Side-chain changes in a minibinder against the ribonuclease P protein

The target was the ribonuclease P protein component from Chloroflexus aurantiacus.

Target sequence: MRRAYRLRRPEQFRRVRQEGRTFTSPWLILTVAPARRRTLRCGFVVSRRVGGAVQRNRARRRVREAVRLLLPRLTAGYDMVFTIRTPEVIDAPFTQLQDDITALLRQACLLPAPTNETVSPVSDTPLPQHERGSQ

Starting binder sequence: QEEEEEEEEEEEVRRLSSSFFITIAELYQENEELDPDSEAVRFYGSLIDELIDVFDEALRSGDYAAFKRRRARLRARL

Computed backbone of the complex, before any changes:
Amino acid sequence: MRRAYRLRRPEQFRRVRQEGRTFTSPWLILTVAPARRRTLRCGFVVSRRVGGAVQRNRARRRVREAVRLLLPRLTAGYDMVFTIRTPEVIDAPFTQLQDDITALLRQACLLPAPTNETVSPVSDTPLPQHERGSQ
Amino acid sequence: QEEEEEEEEEEEVRRLSSSFFITIAELYQENEELDPDSEAVRFYGSLIDELIDVFDEALRSGDYAAFKRRRARLRARL
Repeated sequence: MRRAYRLRRPEQFRRVRQEGRTFTSPWLILTVAPARRRTLRCGFVVSRRVGGAVQRNRARRRVREAVRLLLPRLTAGYDMVFTIRTPEVIDAPFTQLQDDITALLRQACLLPAPTNETVSPVSDTPLPQHERGSQ
Repeated sequence: QEEEEEEEEEEEVRRLSSSFFITIAELYQENEELDPDSEAVRFYGSLIDELIDVFDEALRSGDYAAFKRRRARLRARL
């Protein structure tokens, strides 16, 4: 399986280091930088504060899964690293973990407005309530 | 006024920290692929923990000089 979603080459590493930005939440730290291509790469780091190897592996799997479910909605062209900083990630409700990750991605401007996920027929029926434009 | 300058200072700390996180993340990810319980994973994890502390302390205290010194020590270990 050949995917270019890992940070492997020194030049990728050097660019990310100089242009990256870091965003924090109580559970996670997100570091993001532009990639040269319209690719999307994710790394996951687990703090030793989370616990032993079993606990860290569980935390990593949970965060990776939550991120994986969001990948189709993310803007391509970025390298990102999620750092898991607290053991609360292991037992947090999965929806709260998703919300935390979503908030970080919004701070980083990687989650665009809702797009083609809209299956609503036709023309955004919600328009009447959301009051267009102006709001 | 002063709030905007505080935000710029905070932004600078965030930028300075990102290079360390990215550096460690690449090394961590490569070693975790091989063995998530390895000594290398433990080492890079402890560096991450120390960097988190240095980052949080700088944001809390505003002691930018201390931040630069501690960051330099961490970088030398890398």

All structures and binding outcomes described here are computed predictions, with no affinity measurements behind them.

Round 1 made the change I22M in the binder's first helix, and computed binding went up sharply. Ile22 had rested against target Phe13, Val16, Thr31 and Val81. Met22 kept the last two and reached Asp79, while binder Asp49 gained a salt bridge to target Arg48. A flexible, unbranched side chain may fit this largely nonpolar patch more easily. The variant became the reference.

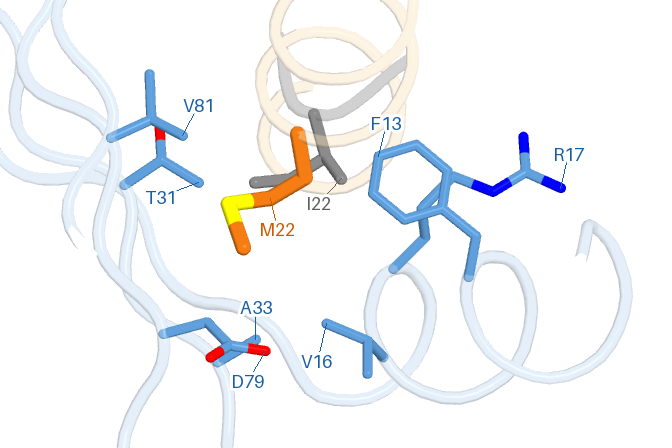
I22M near target Phe13, Val16, Thr31, Asp79 and Val81, with the old side chain gray, the new one orange and target residues blue. Dashes in these pictures mark polar contacts in a single prediction; only those that persist from model to model count as bonds in the text.

Round 2 paired S18A with I48L and was predicted to strengthen binding. In the first helix, Ala18 lost the serine's hydrogen bond to the backbone of target Gly20 but still lay against Gly20 and Arg21. In the second, Leu48 kept the isoleucine's contact with target Val45 and added Thr83. Better helix propensity or nonpolar packing could have helped, though the two changes could not be separated. Both entered the reference.

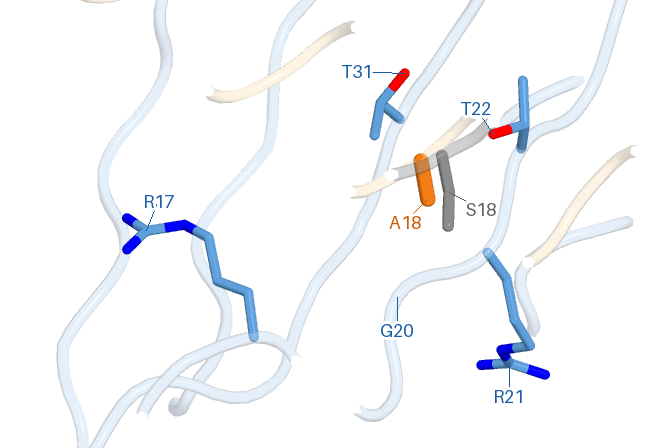
S18A beside target Gly20, Arg21 and Thr22.

In round 3, D49E scored below the reference. Asp49, in the binder's second helix, had hydrogen-bonded to target Ser47 and lain against Ser47 and Arg49. Glu49 kept that bond and added others to the backbone of Arg48 and Arg49, but no longer packed against Ser47. These contacts did not clearly account for the result, and Asp49 stayed.

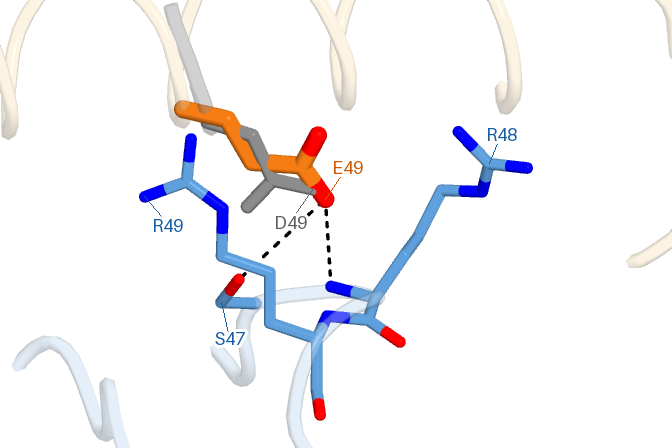
D49E beside target Ser47, Arg48 and Arg49.

Round 4 tested S17T in the first helix, with a predicted loss of binding. Both serine and threonine only grazed target Thr22, yet the binder shifted, and its Arg14 lost a backbone hydrogen bond to Thr22. Threonine branches close to the backbone, which may have disturbed the helix or its seating. Ser17 was retained.

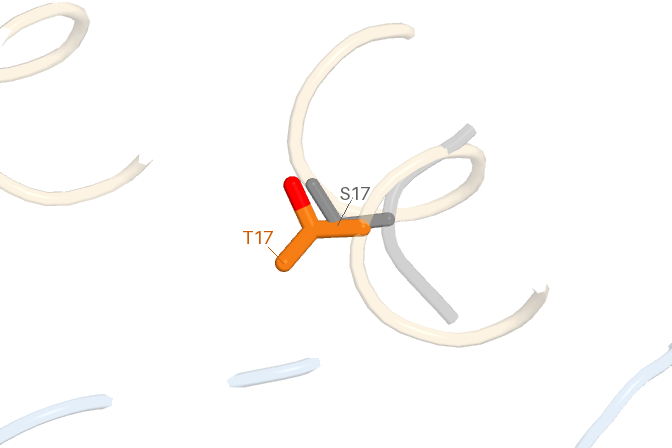
S17T, with the old binder laid onto the new pose and no target residue close enough to draw.

Round 5 combined E11P, D56E and L78F, and computed binding went down. Binder Glu11 had brushed target Arg21, and binder Leu78, in a loop, had brushed target Tyr5 and Arg6. Neither replacement made a lasting contact. Glu56 preserved the aspartate's salt bridge to target Arg85. Proline may have strained the first helix, but no single cause was established, and all three changes were dropped.

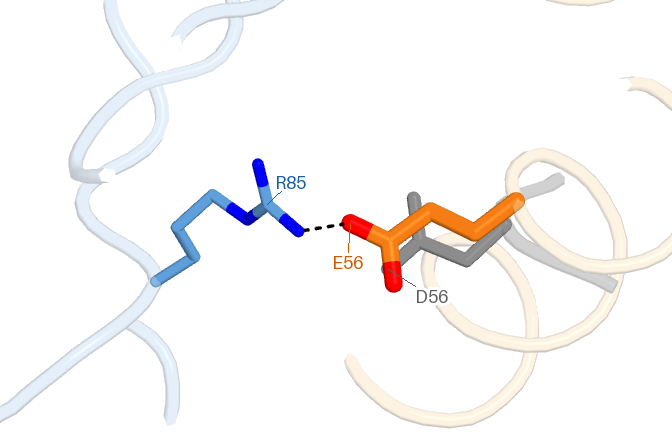
D56E beside target Arg85.

Round 6 introduced Y28K and R42N, which scored far below the reference. Like the tyrosine, Lys28 in the first helix touched target Val45 and hydrogen-bonded to the Val46 backbone, but it placed a positive charge near target Arg56 and Arg60. In the second helix, Asn42 kept little of the arginine's contact with target Arg48. Charge repulsion was a plausible contributor, although the lysine was not tested alone. Neither change was kept.

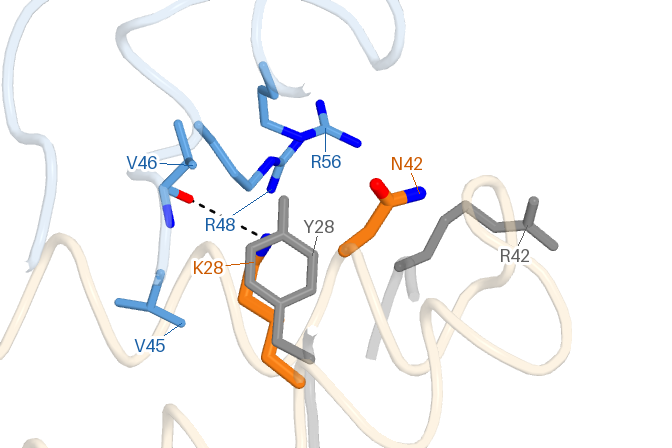
Y28K and R42N with target Val45, Val46, Arg48 and Arg56.

In round 7, A18K, F21L and L48M together were predicted to weaken binding greatly. Lys18 reached beyond the alanine's contacts to hydrogen-bond with the backbone of target Arg17, Gln18 and Gly20. Phe21, in the first helix, had covered target Thr22, Ile29 and Thr31, whereas Leu21 met only Ile29. Met48 exchanged target Thr83 for Ser47, and the binder moved. The new hydrogen bonds apparently could not offset the altered packing, and the reference stood.

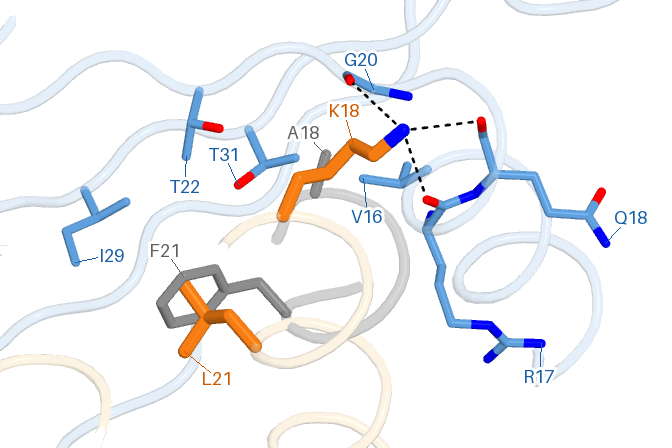
A18K and F21L with target Arg17, Gln18, Gly20, Thr22, Ile29 and Thr31.

Round 8 made the single change Y28F, and computed binding fell. The binder's ring still rested on target Val45, but without a hydroxyl it lost the hydrogen bond to the Val46 backbone. Since lysine had kept that bond in an unfavorable variant, the position seemed to suit an uncharged side chain offering both packing and a hydrogen-bond donor. Tyr28 remained.

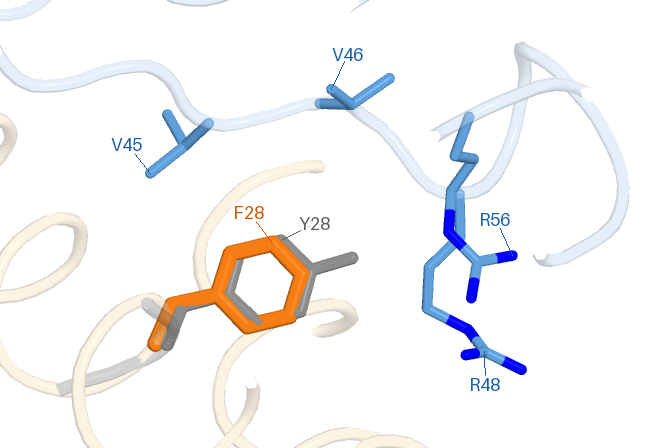
Y28F near target Val45, Val46, Arg48 and Arg56.

Round 9 brought together A18E, E26D and S46Y, for a large predicted loss. The variant could not be placed reliably on the target, so its contacts were unknown. In the reference, Ala18 sat against target Gly20 and Arg21, Glu26 had no consistent partner, and Ser46 just reached target Arg48. Crowding at position 18 was one possible explanation. The changes were discarded.

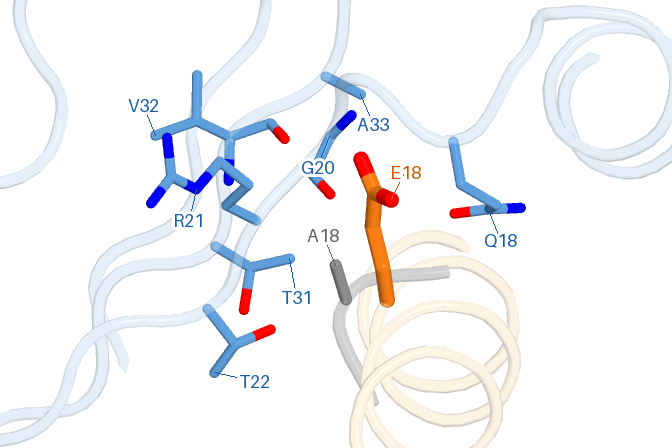
A18E near target Gly20, Arg21, Thr22 and Thr31.

Round 10 combined S19N, D49E and D56P, and computed binding went up. Where Ser19 in the first helix had lacked a stable partner, Asn19 lay against target Arg17 and hydrogen-bonded to its backbone. Glu49 lost the aspartate's contacts with target Ser47 but stayed against Arg49. In the second helix, Pro56 gave up the salt bridge to target Arg85 and set its nonpolar ring against Thr24, Ile29 and Arg85. The binder shifted, bringing its Glu26 onto target Phe13 and drawing its Ala18 away from target Gly20 and Arg21. Because D49E alone had been unfavorable, the gain probably came from the other changes or from the combination. All three were carried into the new reference.

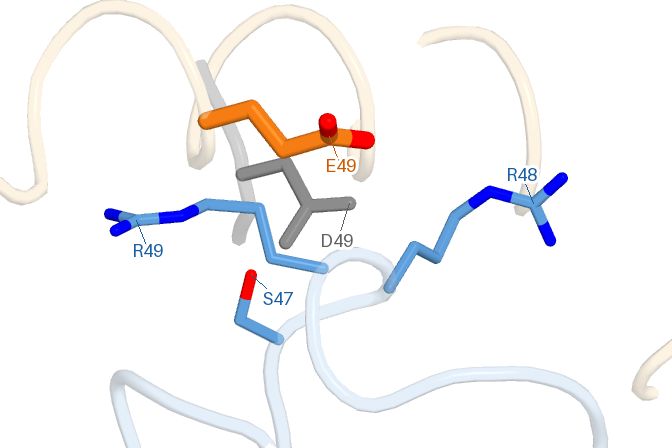
D49E with target Ser47, Arg48 and Arg49.

Round 11 applied S17T, F21L and N31H, and the variant scored far below this reference. Thr17 made a contact with target Thr22 that the serine had lacked. Phe21 had been seated on target Ile29 and Thr83, while Leu21 only skimmed these and neighboring residues. Binder position 31 had no persistent contact in either form. The binder also lost its Asp53 salt bridge to target Arg85. Looser packing may have contributed, and none of the changes was adopted.

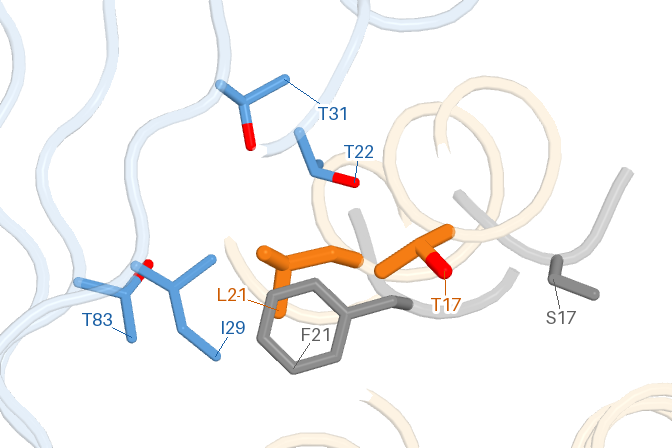
F21L and S17T with target Thr22, Ile29, Thr31 and Thr83.

Round 12 tested S17T alone on the same reference, giving a large predicted loss. Thr17 again met target Thr22, and the binder moved. Its Glu11 gained a salt bridge to target Arg21, but its Tyr28 lost both packing and hydrogen bonding with target Val46. As in round 4, one extra methyl group appeared enough to reposition the binder unfavorably. Ser17 was kept.

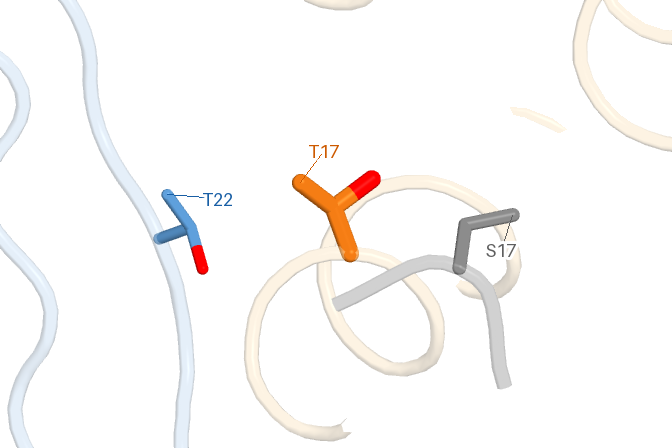
S17T beside target Thr22.

In round 13, S17T with R42I was predicted to weaken binding severely. No dependable binding arrangement emerged. In the reference, Ser17 had no regular partner and Arg42 made only marginal contact with target Arg48. The threonine alone had already produced a large predicted loss, so the effect of Ile42 could not be judged. Both were set aside.

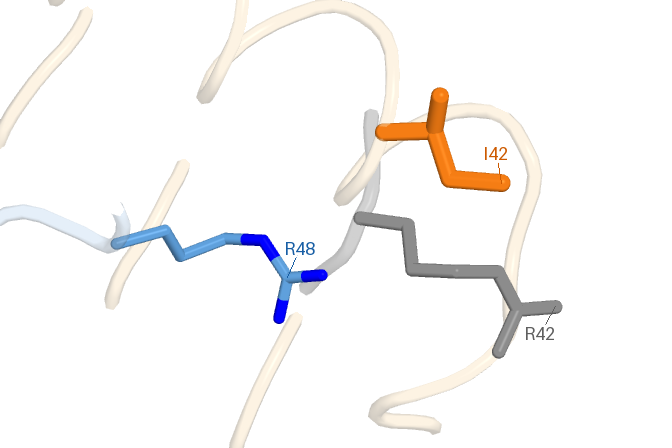
R42I near target Arg48, with the variant laid onto the earlier design's pose.

Round 14 made M22F, E26R and E33Q, and computed binding dropped steeply. The variant's position on the target was uncertain. In the reference, Met22 nestled among target Phe13, Val16, Arg17, Thr31 and Val81, and Glu26 touched Phe13 and formed a salt bridge with Arg17. Binder Glu33 had no stable contact. A rigid ring might not fit the methionine's site, and Arg26 would be expected to repel target Arg17, but neither explanation was isolated. The reference was unchanged.

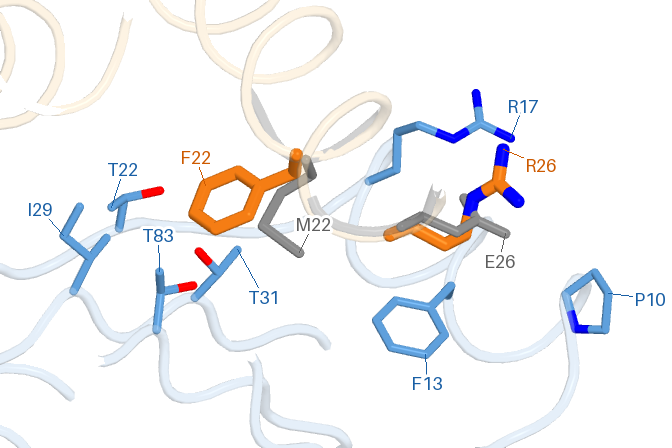
M22F and E26R near target Phe13, Arg17 and Thr31, with the variant laid onto the earlier design's pose.

Round 15 paired A18N with E49I and scored well below the reference, by a large margin. Again the model gave no trustworthy placement. Binder Ala18 had lightly touched target Thr22, and binder Glu49 had lain against target Arg49. Asparagine favors helices less than alanine, and isoleucine removed a negative charge beside an arginine-rich stretch, so either could have mattered. Neither was retained.

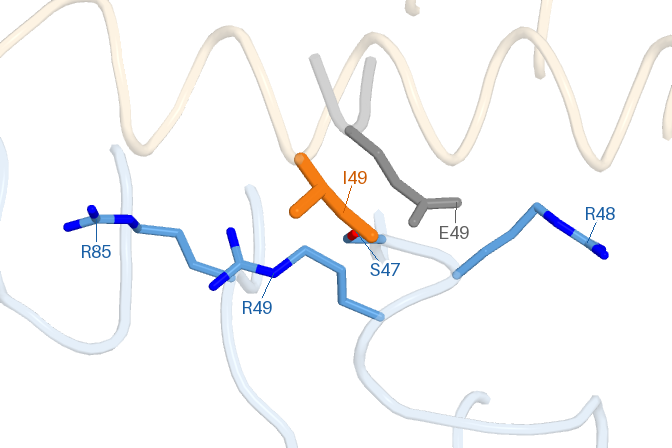
E49I near target Ser47, Arg48, Arg49 and Arg85, with the variant laid onto the earlier design's pose.

In round 16, V41A left computed binding essentially unchanged. Valine and alanine at this second-helix position both made only slight contact with target Arg48. Binder Glu32 gained a salt bridge to Arg48 and lost one to target Arg60, perhaps an even exchange. This peripheral position seemed to tolerate the smaller residue, and the reference kept Val41.

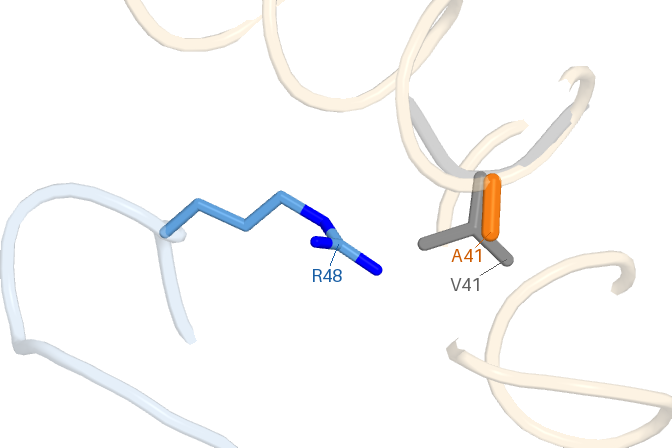
V41A beside target Arg48.

Round 17 introduced E26V and D53K, with a large predicted loss of binding. Val26 still touched target Phe13 but could not form the glutamate's salt bridge to Arg17. Asp53, in the second helix, had paired with target Arg49 and Arg85, whereas Lys53 found no lasting partner. The binder shifted, and its Asn19 lost the hydrogen bond to target Arg17. Removing two acidic groups facing arginines offered a likely explanation, though their shares were unresolved. Both changes were rejected.

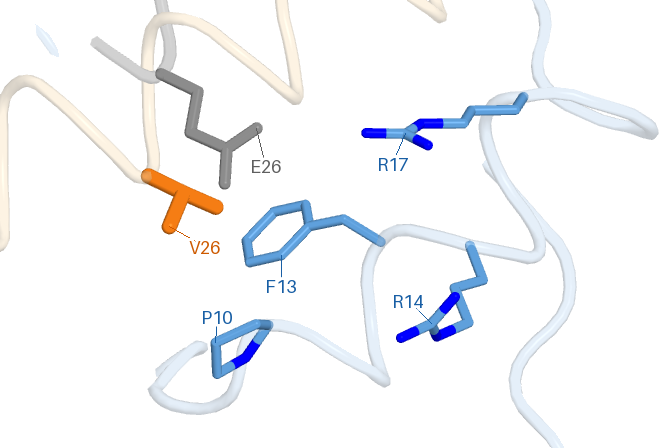
E26V near target Pro10, Phe13, Arg14 and Arg17.

Round 18 tested F21L by itself, and computed binding went down sharply. Leu21 held on to target Ile29 but lost the phenylalanine's contact with Thr83. Farther along the helix, binder Tyr28 came away from target Val45 and Val46. The broad aromatic ring may therefore have helped seat the whole helix against the target's strands. Phe21 stayed.

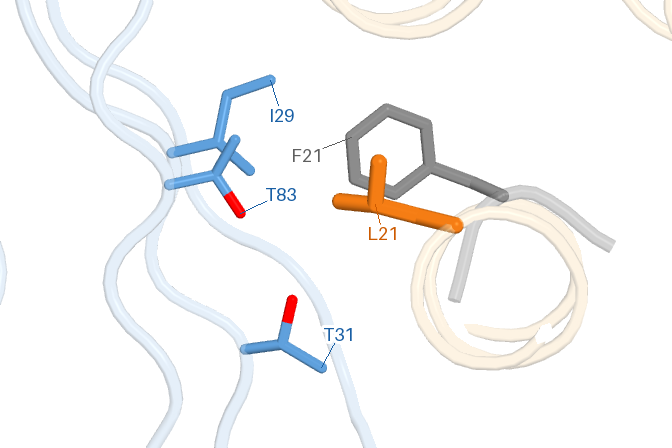
F21L beside target Ile29, Thr31 and Thr83.

In round 19, F21L, V41A and S46E together scored far below the reference. Leu21 again reached target Ile29 but not Thr83, and binder Tyr28 again lost its packing on target Val45 and Val46. Ala41 remained at the fringe of target Arg48, and Glu46, like the serine, made no consistent contact. Rounds 16 and 18 suggested that the leucine was sufficient to explain the result. The variant was not adopted.

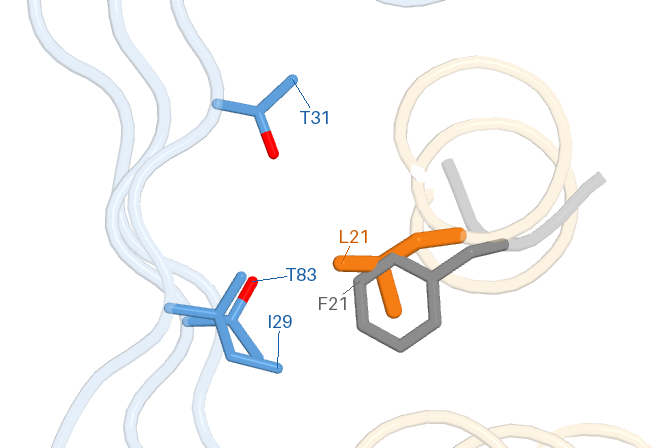
F21L with target Ile29, Thr31 and Thr83.

The best design was thus the reference from round 10, carrying S18A, S19N, I22M, I48L, D49E and D56P. It scored far above the starting binder and had a confidently predicted interface.

Final binder sequence: QEEEEEEEEEEEVRRLSANFFMTIAELYQENEELDPDSEAVRFYGSLLEELIDVFPEALRSGDYAAFKRRRARLRARL

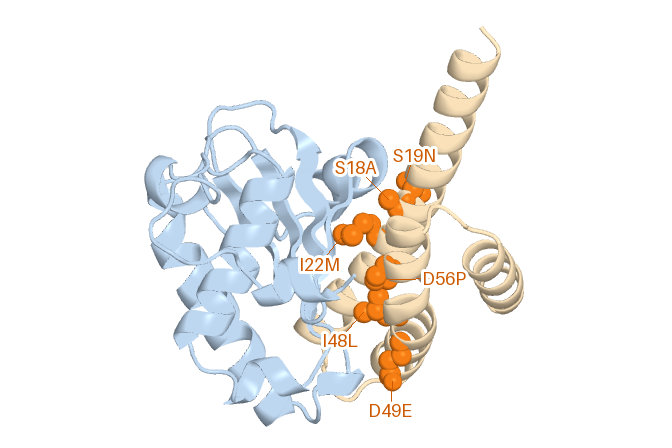
The whole final complex, with the target pale blue, the binder pale orange and the side chains that differ from the start as orange spheres.

Overall, the predictions favored a binder that covered the target's exposed strands with nonpolar side chains and met the surrounding arginines with acidic ones. Single changes gave the clearest support to three first-helix positions: an aromatic ring at 21 over target Ile29 and Thr83, a flexible methionine at 22 by target Thr31 and Val81, and a tyrosine at 28 lying on target Val45 and hydrogen-bonding to the Val46 backbone. Combined changes gave less direct support to Asn19 at target Arg17, Pro56 against target Thr24 and Ile29, a small Ala18 and a nonpolar Leu48. In the final model, binder Glu26 paired with target Arg17, Glu32 with Arg56 and Arg60, and Asp53 with Arg49 and Arg85. The predictions argued against threonine at binder position 17, leucine at 21 and removal of the hydroxyl at 28, and, less directly, against larger residues at 18 and positive charges at 26, 28 or 53.